Scientist: What surface does the binder cover on this target, a DUF177 domain-containing protein from the Bacteroidota/Chlorobiota group?

Colleague: It covers a helix bearing both charged and hydrophobic side chains, along with neighbouring strands and loops, one of them rich in acidic residues. The structures and binding effects here are computed, so they are presumably reasonable guesses, but none is a measurement.

Scientist: This is the target: MSSRKLPGITVWIAGMETGEREFDLHVESTEIPDLVAEYMSPIHVYGKVLKRGRKLHVTYTVSTIARLVCDRSVEEYDEQITVNTELNYVLDSDLFFQQKGLELDPDDVRGLRDDAQEIDITDDVRQDLVVALPMKRVAPQFRETELPREYTTPDSGSEIDERWASLQKIQLKK

And this is the starting binder, a 70-residue minibinder: NNYEFYARVLELIGEFRPILPNRRDLRILLRILERMYREGYSIDEIDERMERFKEELIRHGRGGFYRFFQ

Predicted starting complex, target first:
Amino acid sequence: MSSRKLPGITVWIAGMETGEREFDLHVESTEIPDLVAEYMSPIHVYGKVLKRGRKLHVTYTVSTIARLVCDRSVEEYDEQITVNTELNYVLDSDLFFQQKGLELDPDDVRGLRDDAQEIDITDDVRQDLVVALPMKRVAPQFRETELPREYTTPDSGSEIDERWASLQKIQLKK
Amino acid sequence: NNYEFYARVLELIGEFRPILPNRRDLRILLRILERMYREGYSIDEIDERMERFKEELIRHGRGGFYRFFQ
Repeated sequence: MSSRKLPGITVWIAGMETGEREFDLHVESTEIPDLVAEYMSPIHVYGKVLKRGRKLHVTYTVSTIARLVCDRSVEEYDEQITVNTELNYVLDSDLFFQQKGLELDPDDVRGLRDDAQEIDITDDVRQDLVVALPMKRVAPQFRETELPREYTTPDSGSEIDERWASLQKIQLKK
Repeated sequence: NNYEFYARVLELIGEFRPILPNRRDLRILLRILERMYREGYSIDEIDERMERFKEELIRHGRGGFYRFFQ
């Protein structure tokens, strides 16, 4: 799809043979459409593409600074944000077109056109950053007393994990 | 507009974090919210569906997550 007027983050794979290629990208936060306002600092994306035949395994680290407002002092402070992500692709035009428009599990293998020259990771990086924002926002110098807990009540994580483990291979409906 | 949607997204992510503690599950939720918005769902329609989704997660745990969304 042509991405008119939208800047983005792409990883070049043109001419890549079986093997490994590093990428080291520096983008301004304004180059990521719809990025939440907490991110106004430059964004660093460093990673590797491992190609084995038609399969591509992409791993990367996103690093940036979020400007947050402290819940206790109402003052701004900076929080270093680091996110590690893995993505799996296969050069398979049929799969690419079959998947077009579908919402996929991040762990699912994504189809790329057979002649793809690049991988667009803009949405992935944006999503990594949104999910990485801390819920509890207390500047380091004020971390002495916890707020009353609304989210620290233990849920049945092990119980939930057991149920979910039995449902592996679930894919999004339709 | 997109700013209003993303403000609501941040609220929804916060609401689901105690039920979906895995970062990958929260990212799946975010992708689904963005798809609904692109398909023309209003914020109210998204909220209504998210309430039903919470009910499914309570009943079925993480399995409800994958069964509930298309």

How do they meet?

Colleague: The binder's second helix lies against target residues D124 to V131 and reaches the acidic loop around D105. Its first helix touches target V36, L133 and M135. Each trial makes replacements in the parent, the best binder so far, and is compared with it.

Scientist: What does R23Q+R62I+Q70E do?

Colleague: It leaves predicted binding about the same, so the parent stays. In the second helix, binder R23 forms a salt bridge with target D128 and a hydrogen bond to the N84 backbone, whereas glutamine only grazes target V131. Binder I62 still rests on target W164, and position 70 has no lasting contact either way. The arginine's polar contacts seem dispensable.

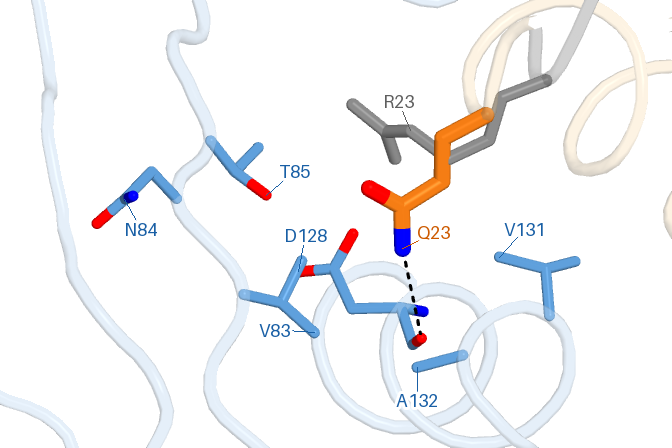
R23Q near target N84, D128 and V131, with the old side chain gray, the new one orange and target residues blue. Dashes in these pictures mark polar contacts in a single prediction; a bond that most other predictions lack is treated as absent in the text.

Scientist: And P18E+E34L+G63N?

Colleague: That is a far poorer predicted binder, with no reliable placement on the target. Binder E34, in the second helix, pairs with target R126 and hydrogen-bonds to Q127, and leucine can do neither. Since binder P18 and G63 make little or no contact, E34L is the likeliest cause, though the others could disturb their helices.

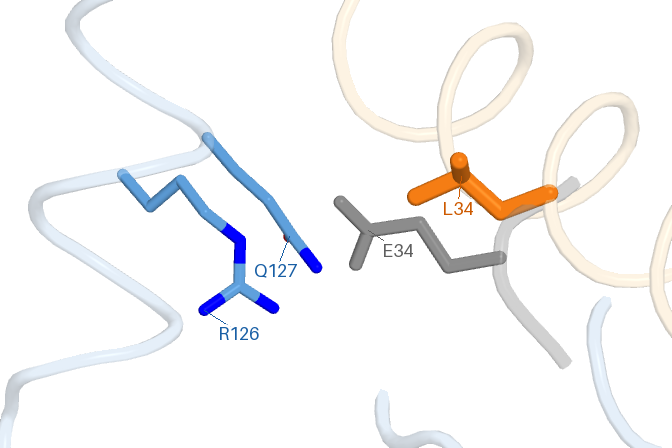
E34L beside target R126 and Q127.

Scientist: How about R31V+R35K+G61W?

Colleague: Predicted binding hardly changes. Binder R31, in the second helix, gives up a salt bridge to target D124 and a hydrogen bond to the L104 backbone, but also leaves the like charge of target R110. Binder K35 lies against target E103 instead of bonding to the G101 backbone, and binder W61 reaches target R163. The pose shifts, and losses and gains may cancel.

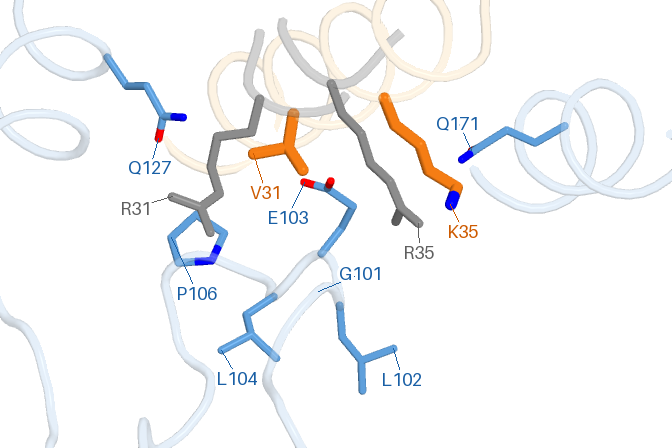
R31V and R35K near target G101, E103, L104 and Q127.

Scientist: What happens with R27Y+R35Q+R67K?

Colleague: It is predicted to weaken binding, and the pose becomes uncertain. Binder R27, in the second helix, forms salt bridges with target D124 and D128, and tyrosine has no charge to offer them. I suspect that loss, since binder R35 has just been replaced without cost and R67 has no lasting contact.

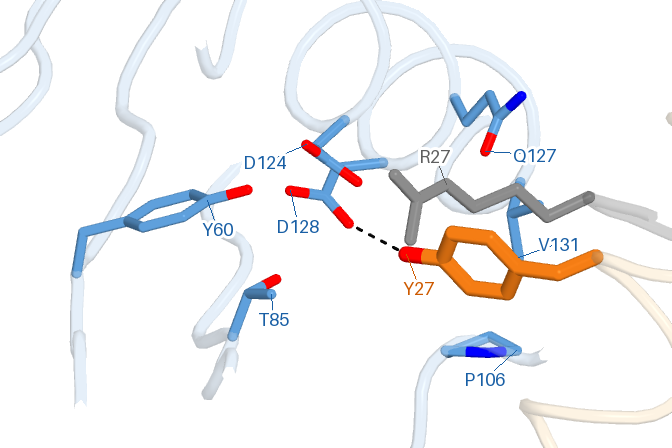
R27Y among target P106, D124, Q127, D128 and V131.

Scientist: What about L26Y+E34H+Y66N?

Colleague: This variant is predicted to bind much worse and has no dependable pose. Histidine at binder position 34 lacks the negative charge that suits target R126. Tyrosine may also crowd the spot where binder L26 meets target V131, and binder Y66, which hydrogen-bonds to target D105, changes too. Their effects cannot be separated.

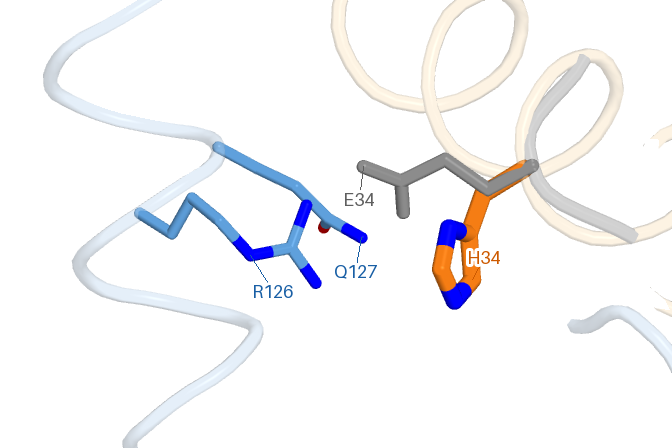
E34H beside target R126 and Q127, with the variant overlaid on the parent's pose.

Scientist: And L20G+R31T+R35Y?

Colleague: Predicted binding is about level with the parent's. Binder T31 hydrogen-bonds to target Q127 and, like binder Y35, leans on target E103, in place of the arginines' polar contacts. Binder position 20, in a loop, stays clear of the target. Neither 31 nor 35 appears to require a positive charge.

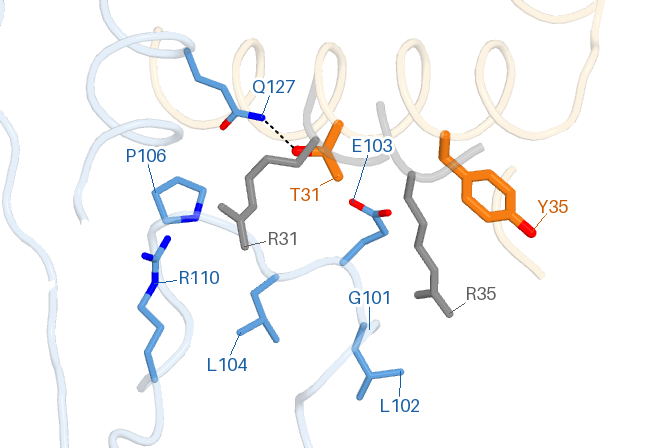
R31T and R35Y near target E103, L104 and Q127.

Scientist: What does R62K+Y66S+R67K do in the fourth helix?

Colleague: It makes no real difference to predicted binding. The binder loses R62's contact with target W164 and Y66's hydrogen bond to target D105, and none of the new side chains engages the target. This helix seems peripheral in the current parent.

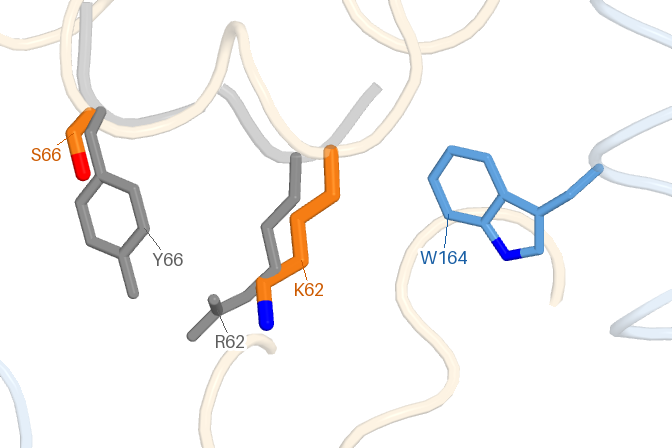
R62K and Y66S with target W164, the parent overlaid on the new pose.

Scientist: And I19L+Y66K+Q70E?

Colleague: The result is neither a better nor a poorer predicted binder, so the starting design remains the parent. Lysine at binder position 66 loses the bond to target D105 and forms no lasting salt bridge, despite its complementary charge. Binder positions 19 and 70 have no steady partner before or after.

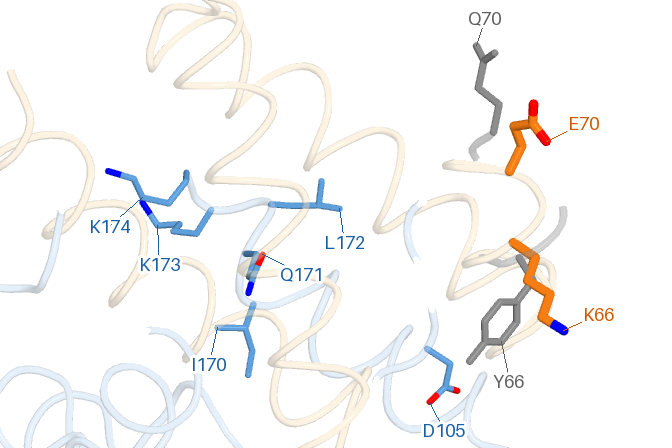
Y66K and Q70E with target D105 and the tail from I170 to K174.

Scientist: How does Y6L+L26F+R35G fare?

Colleague: It is predicted to weaken binding sharply, leaving no trustworthy pose. Binder Y6, in the first helix, rests on target D34 and hydrogen-bonds to R126, which a leucine side chain cannot do. Binder position 26 again receives a bulky ring near target V131, and glycine at 35 could loosen the second helix. Any of these might contribute.

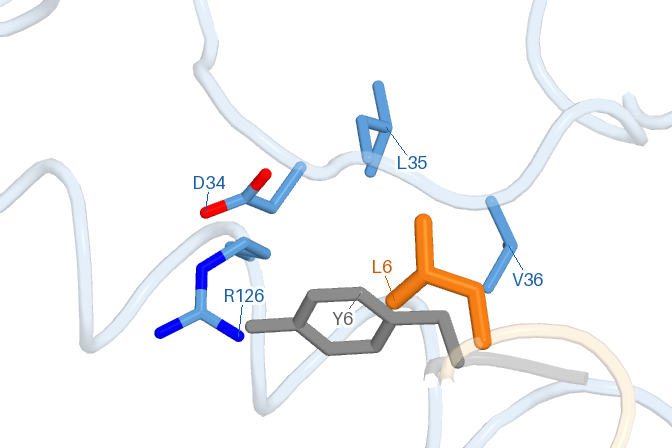
Y6L near target D34, V36 and R126.

Scientist: What about R23K+L57V+F69L?

Colleague: This is a better predicted binder and becomes the parent. Binder K23 keeps the arginine's contacts with target N84, D128 and V131, adding packing against V83 and a hydrogen bond to T85. As the pose shifts, binder R31 moves away from target R110 and pairs with D105. Binder positions 57 and 69 make no lasting contact, so the slimmer lysine is a plausible contributor, but it is not tested alone.

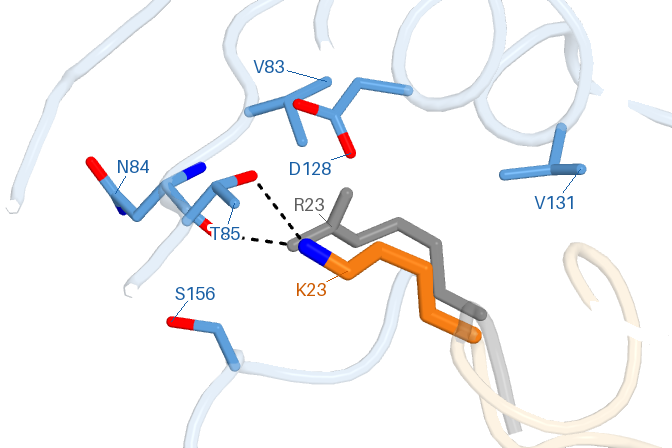
R23K among target V83, N84, T85, D128 and V131.

Scientist: And L20R+R27N+Y41V on that parent?

Colleague: It is predicted to bind far worse, with no convincing placement. Binder L20 and Y41 lie in loops without steady target contact, which points toward R27N. Asparagine is short and neutral, so it cannot reproduce the salt bridges to target D124 and D128.

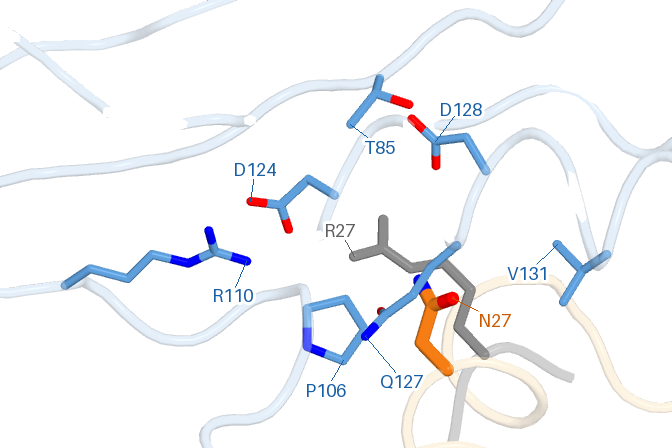
R27N near target D124, Q127 and D128, with the variant overlaid on the parent's pose.

Scientist: What comes of L10W+K23N+G63R?

Colleague: It is predicted to strengthen binding greatly, and all these replacements carry forward. In the first helix, binder W10 packs against target V36 and L133 as leucine does, and adds a hydrogen bond to the V130 backbone, which its ring NH makes possible. The pose shifts, moving binder Y6 from target D34 and R126 onto V130. Binder N23 only brushes target V131 and binder R63 has no lasting contact, so tryptophan is the likeliest source of the gain.

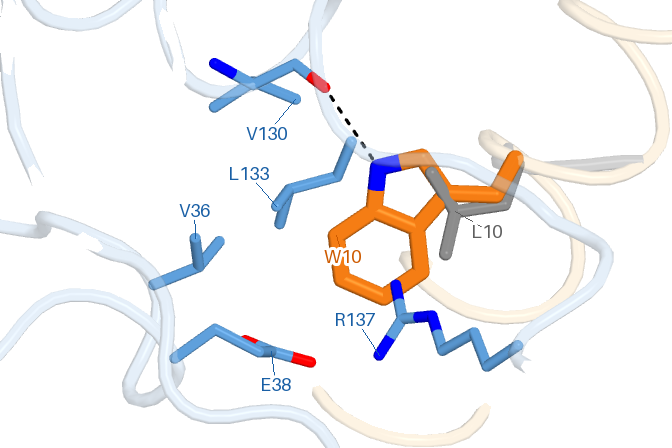
L10W among target V36, V130, L133 and R137, with the previous parent overlaid on the new pose.

Scientist: How about E11M+R27E+I28V?

Colleague: Predicted binding is much weaker, and the pose is unresolved. Glutamate at binder position 27 would face target D124 and D128, probably turning attraction into repulsion. The replacements also affect binder E11, which touches target M135, and I28, which lies on target D105 and P106, so the charge reversal may not act alone.

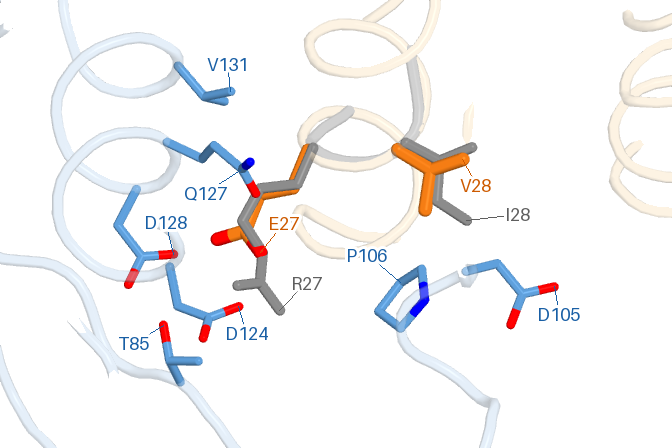
R27E and I28V near target D105, P106, D124 and D128, with the variant overlaid on the parent's pose.

Scientist: And L30I+E51K+R62M?

Colleague: That makes a much poorer predicted binder with no reliable pose. Binder L30, in the second helix, nestles against target Q127, V130 and V131. Isoleucine is equally hydrophobic but branches nearer the backbone and may fit badly. Methionine also removes the salt bridge that binder R62 now makes with target D107, while binder E51 has no steady partner.

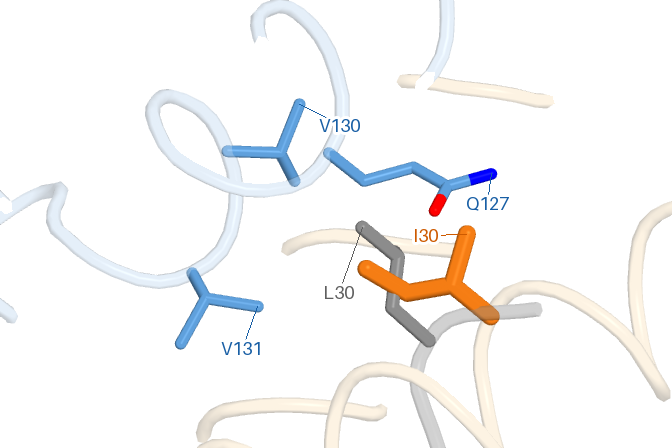
L30I against target Q127, V130 and V131.

Scientist: What does L26T+R27Q+L30I do?

Colleague: It is predicted to weaken binding severely, again without a credible pose. Binder T26 offers target V131 less hydrophobic surface, Q27 lacks the charge for target D124 and D128, and I30 reshapes the packing on target V130. Each alters the central contact with the target's helix, so none can be singled out.

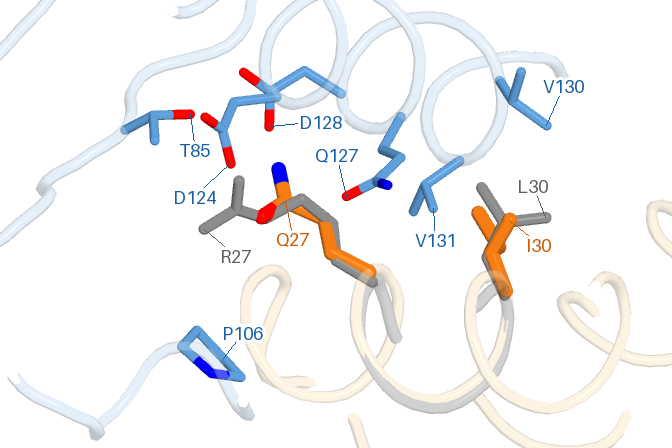
R27Q and L30I near target D124, D128, V130 and V131, with the variant overlaid on the parent's pose.

Scientist: What about Y6V+R24L+E51H?

Colleague: This one is predicted to bind far worse and cannot be placed with confidence. Valine may be too small to cover target V36 and V130 as binder Y6 does. Leucine at binder position 24, in the second helix, cannot keep the salt bridge to target D107. Binder position 51 has no lasting contact in the parent, so I suspect the other replacements.

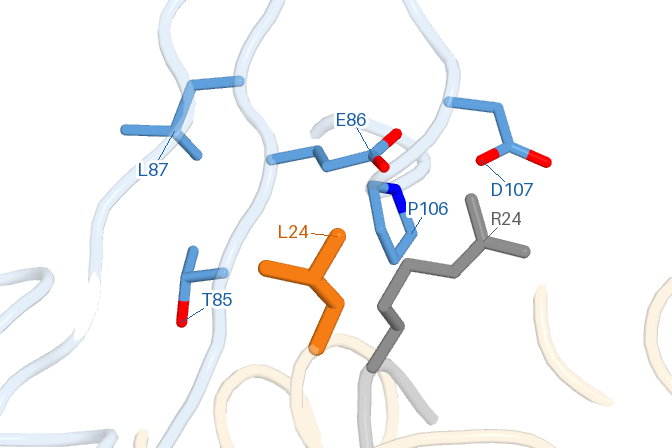
R24L near target P106 and D107.

Scientist: And W10L+I28L+R35K?

Colleague: It is a far poorer predicted binder, though it keeps a pose. Binder L10 holds only target L133, losing V36 and the hydrogen bond to the V130 backbone. Binder L28 keeps target P106 but not D105, and K35 loses a faint touch on target E103. This supports tryptophan's importance, although the reversal is not isolated.

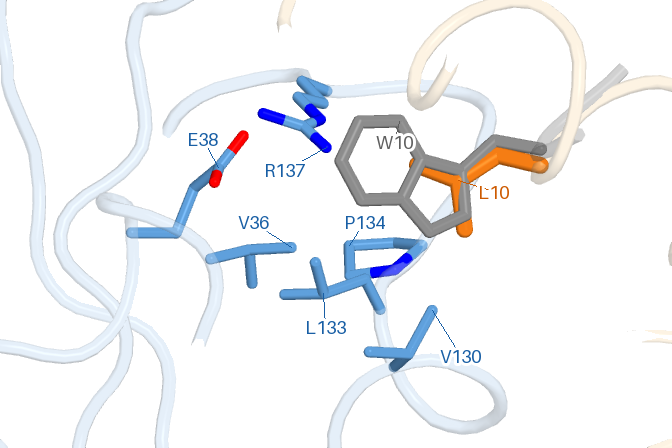
W10L among target V36, V130, L133 and R137.

Scientist: What happens with I28M+G64A+L69F?

Colleague: It is predicted to strengthen binding and becomes the parent. Flexible binder M28 trades target P106 for L104 while keeping D105. Binder I32 and the restored F69 also pack on L104, so a hydrophobic cluster around it may explain the gain. Binder A64 makes no steady contact but could stabilize the fourth helix. Meanwhile binder R24 switches from target D107 to D108, and R27 loses its bridge to target D124.

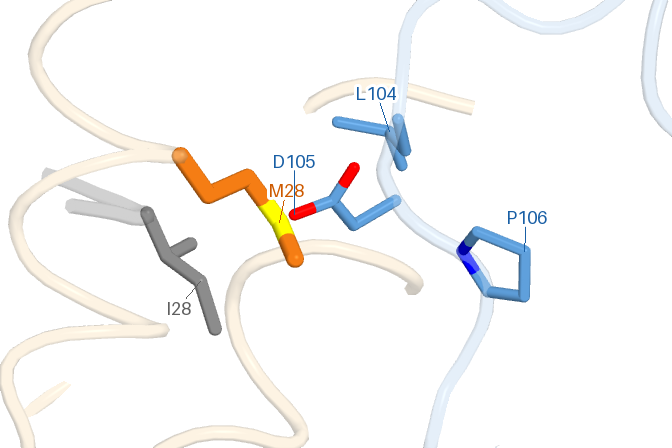
I28M beside target L104, D105 and P106.

Scientist: Which design is best overall?

Colleague: That last one, which is predicted to bind far better than the start, with a confidently modelled interface. It carries L10W+R23N+I28M+L57V+G63R+G64A and reads: NNYEFYARVWELIGEFRPILPNNRDLRMLLRILERMYREGYSIDEIDERMERFKEEVIRHGRRAFYRFFQ

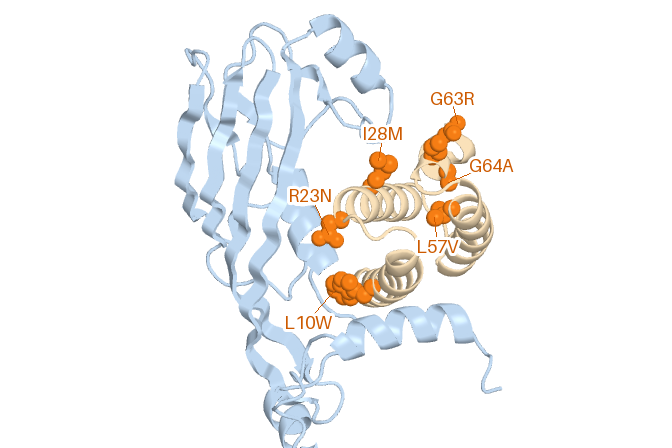
The final complex, with the target pale blue, the binder pale orange and side chains that differ from the start as orange spheres.

Scientist: So what does this target want from a binder?

Colleague: The predictions favor tryptophan at binder position 10, packing near target L133 and bonding to the V130 backbone, with Y6 covering target V36 and V130. They favor leucines at binder positions 26 and 30 against target V131, flanked by binder R27 for target D128 and binder E34 for target R126. At the acidic loop, they favor binder M28, I32 and F69 around target L104, with binder R24 meeting an aspartate. Binder positions 23, 31 and 35 accept varied side chains.

They argue against removing or reversing the charge at 27 or 34, shrinking 6 or 10, and reshaping 26 or 30. Since the replacements always come in groups, each of these preferences is an inference.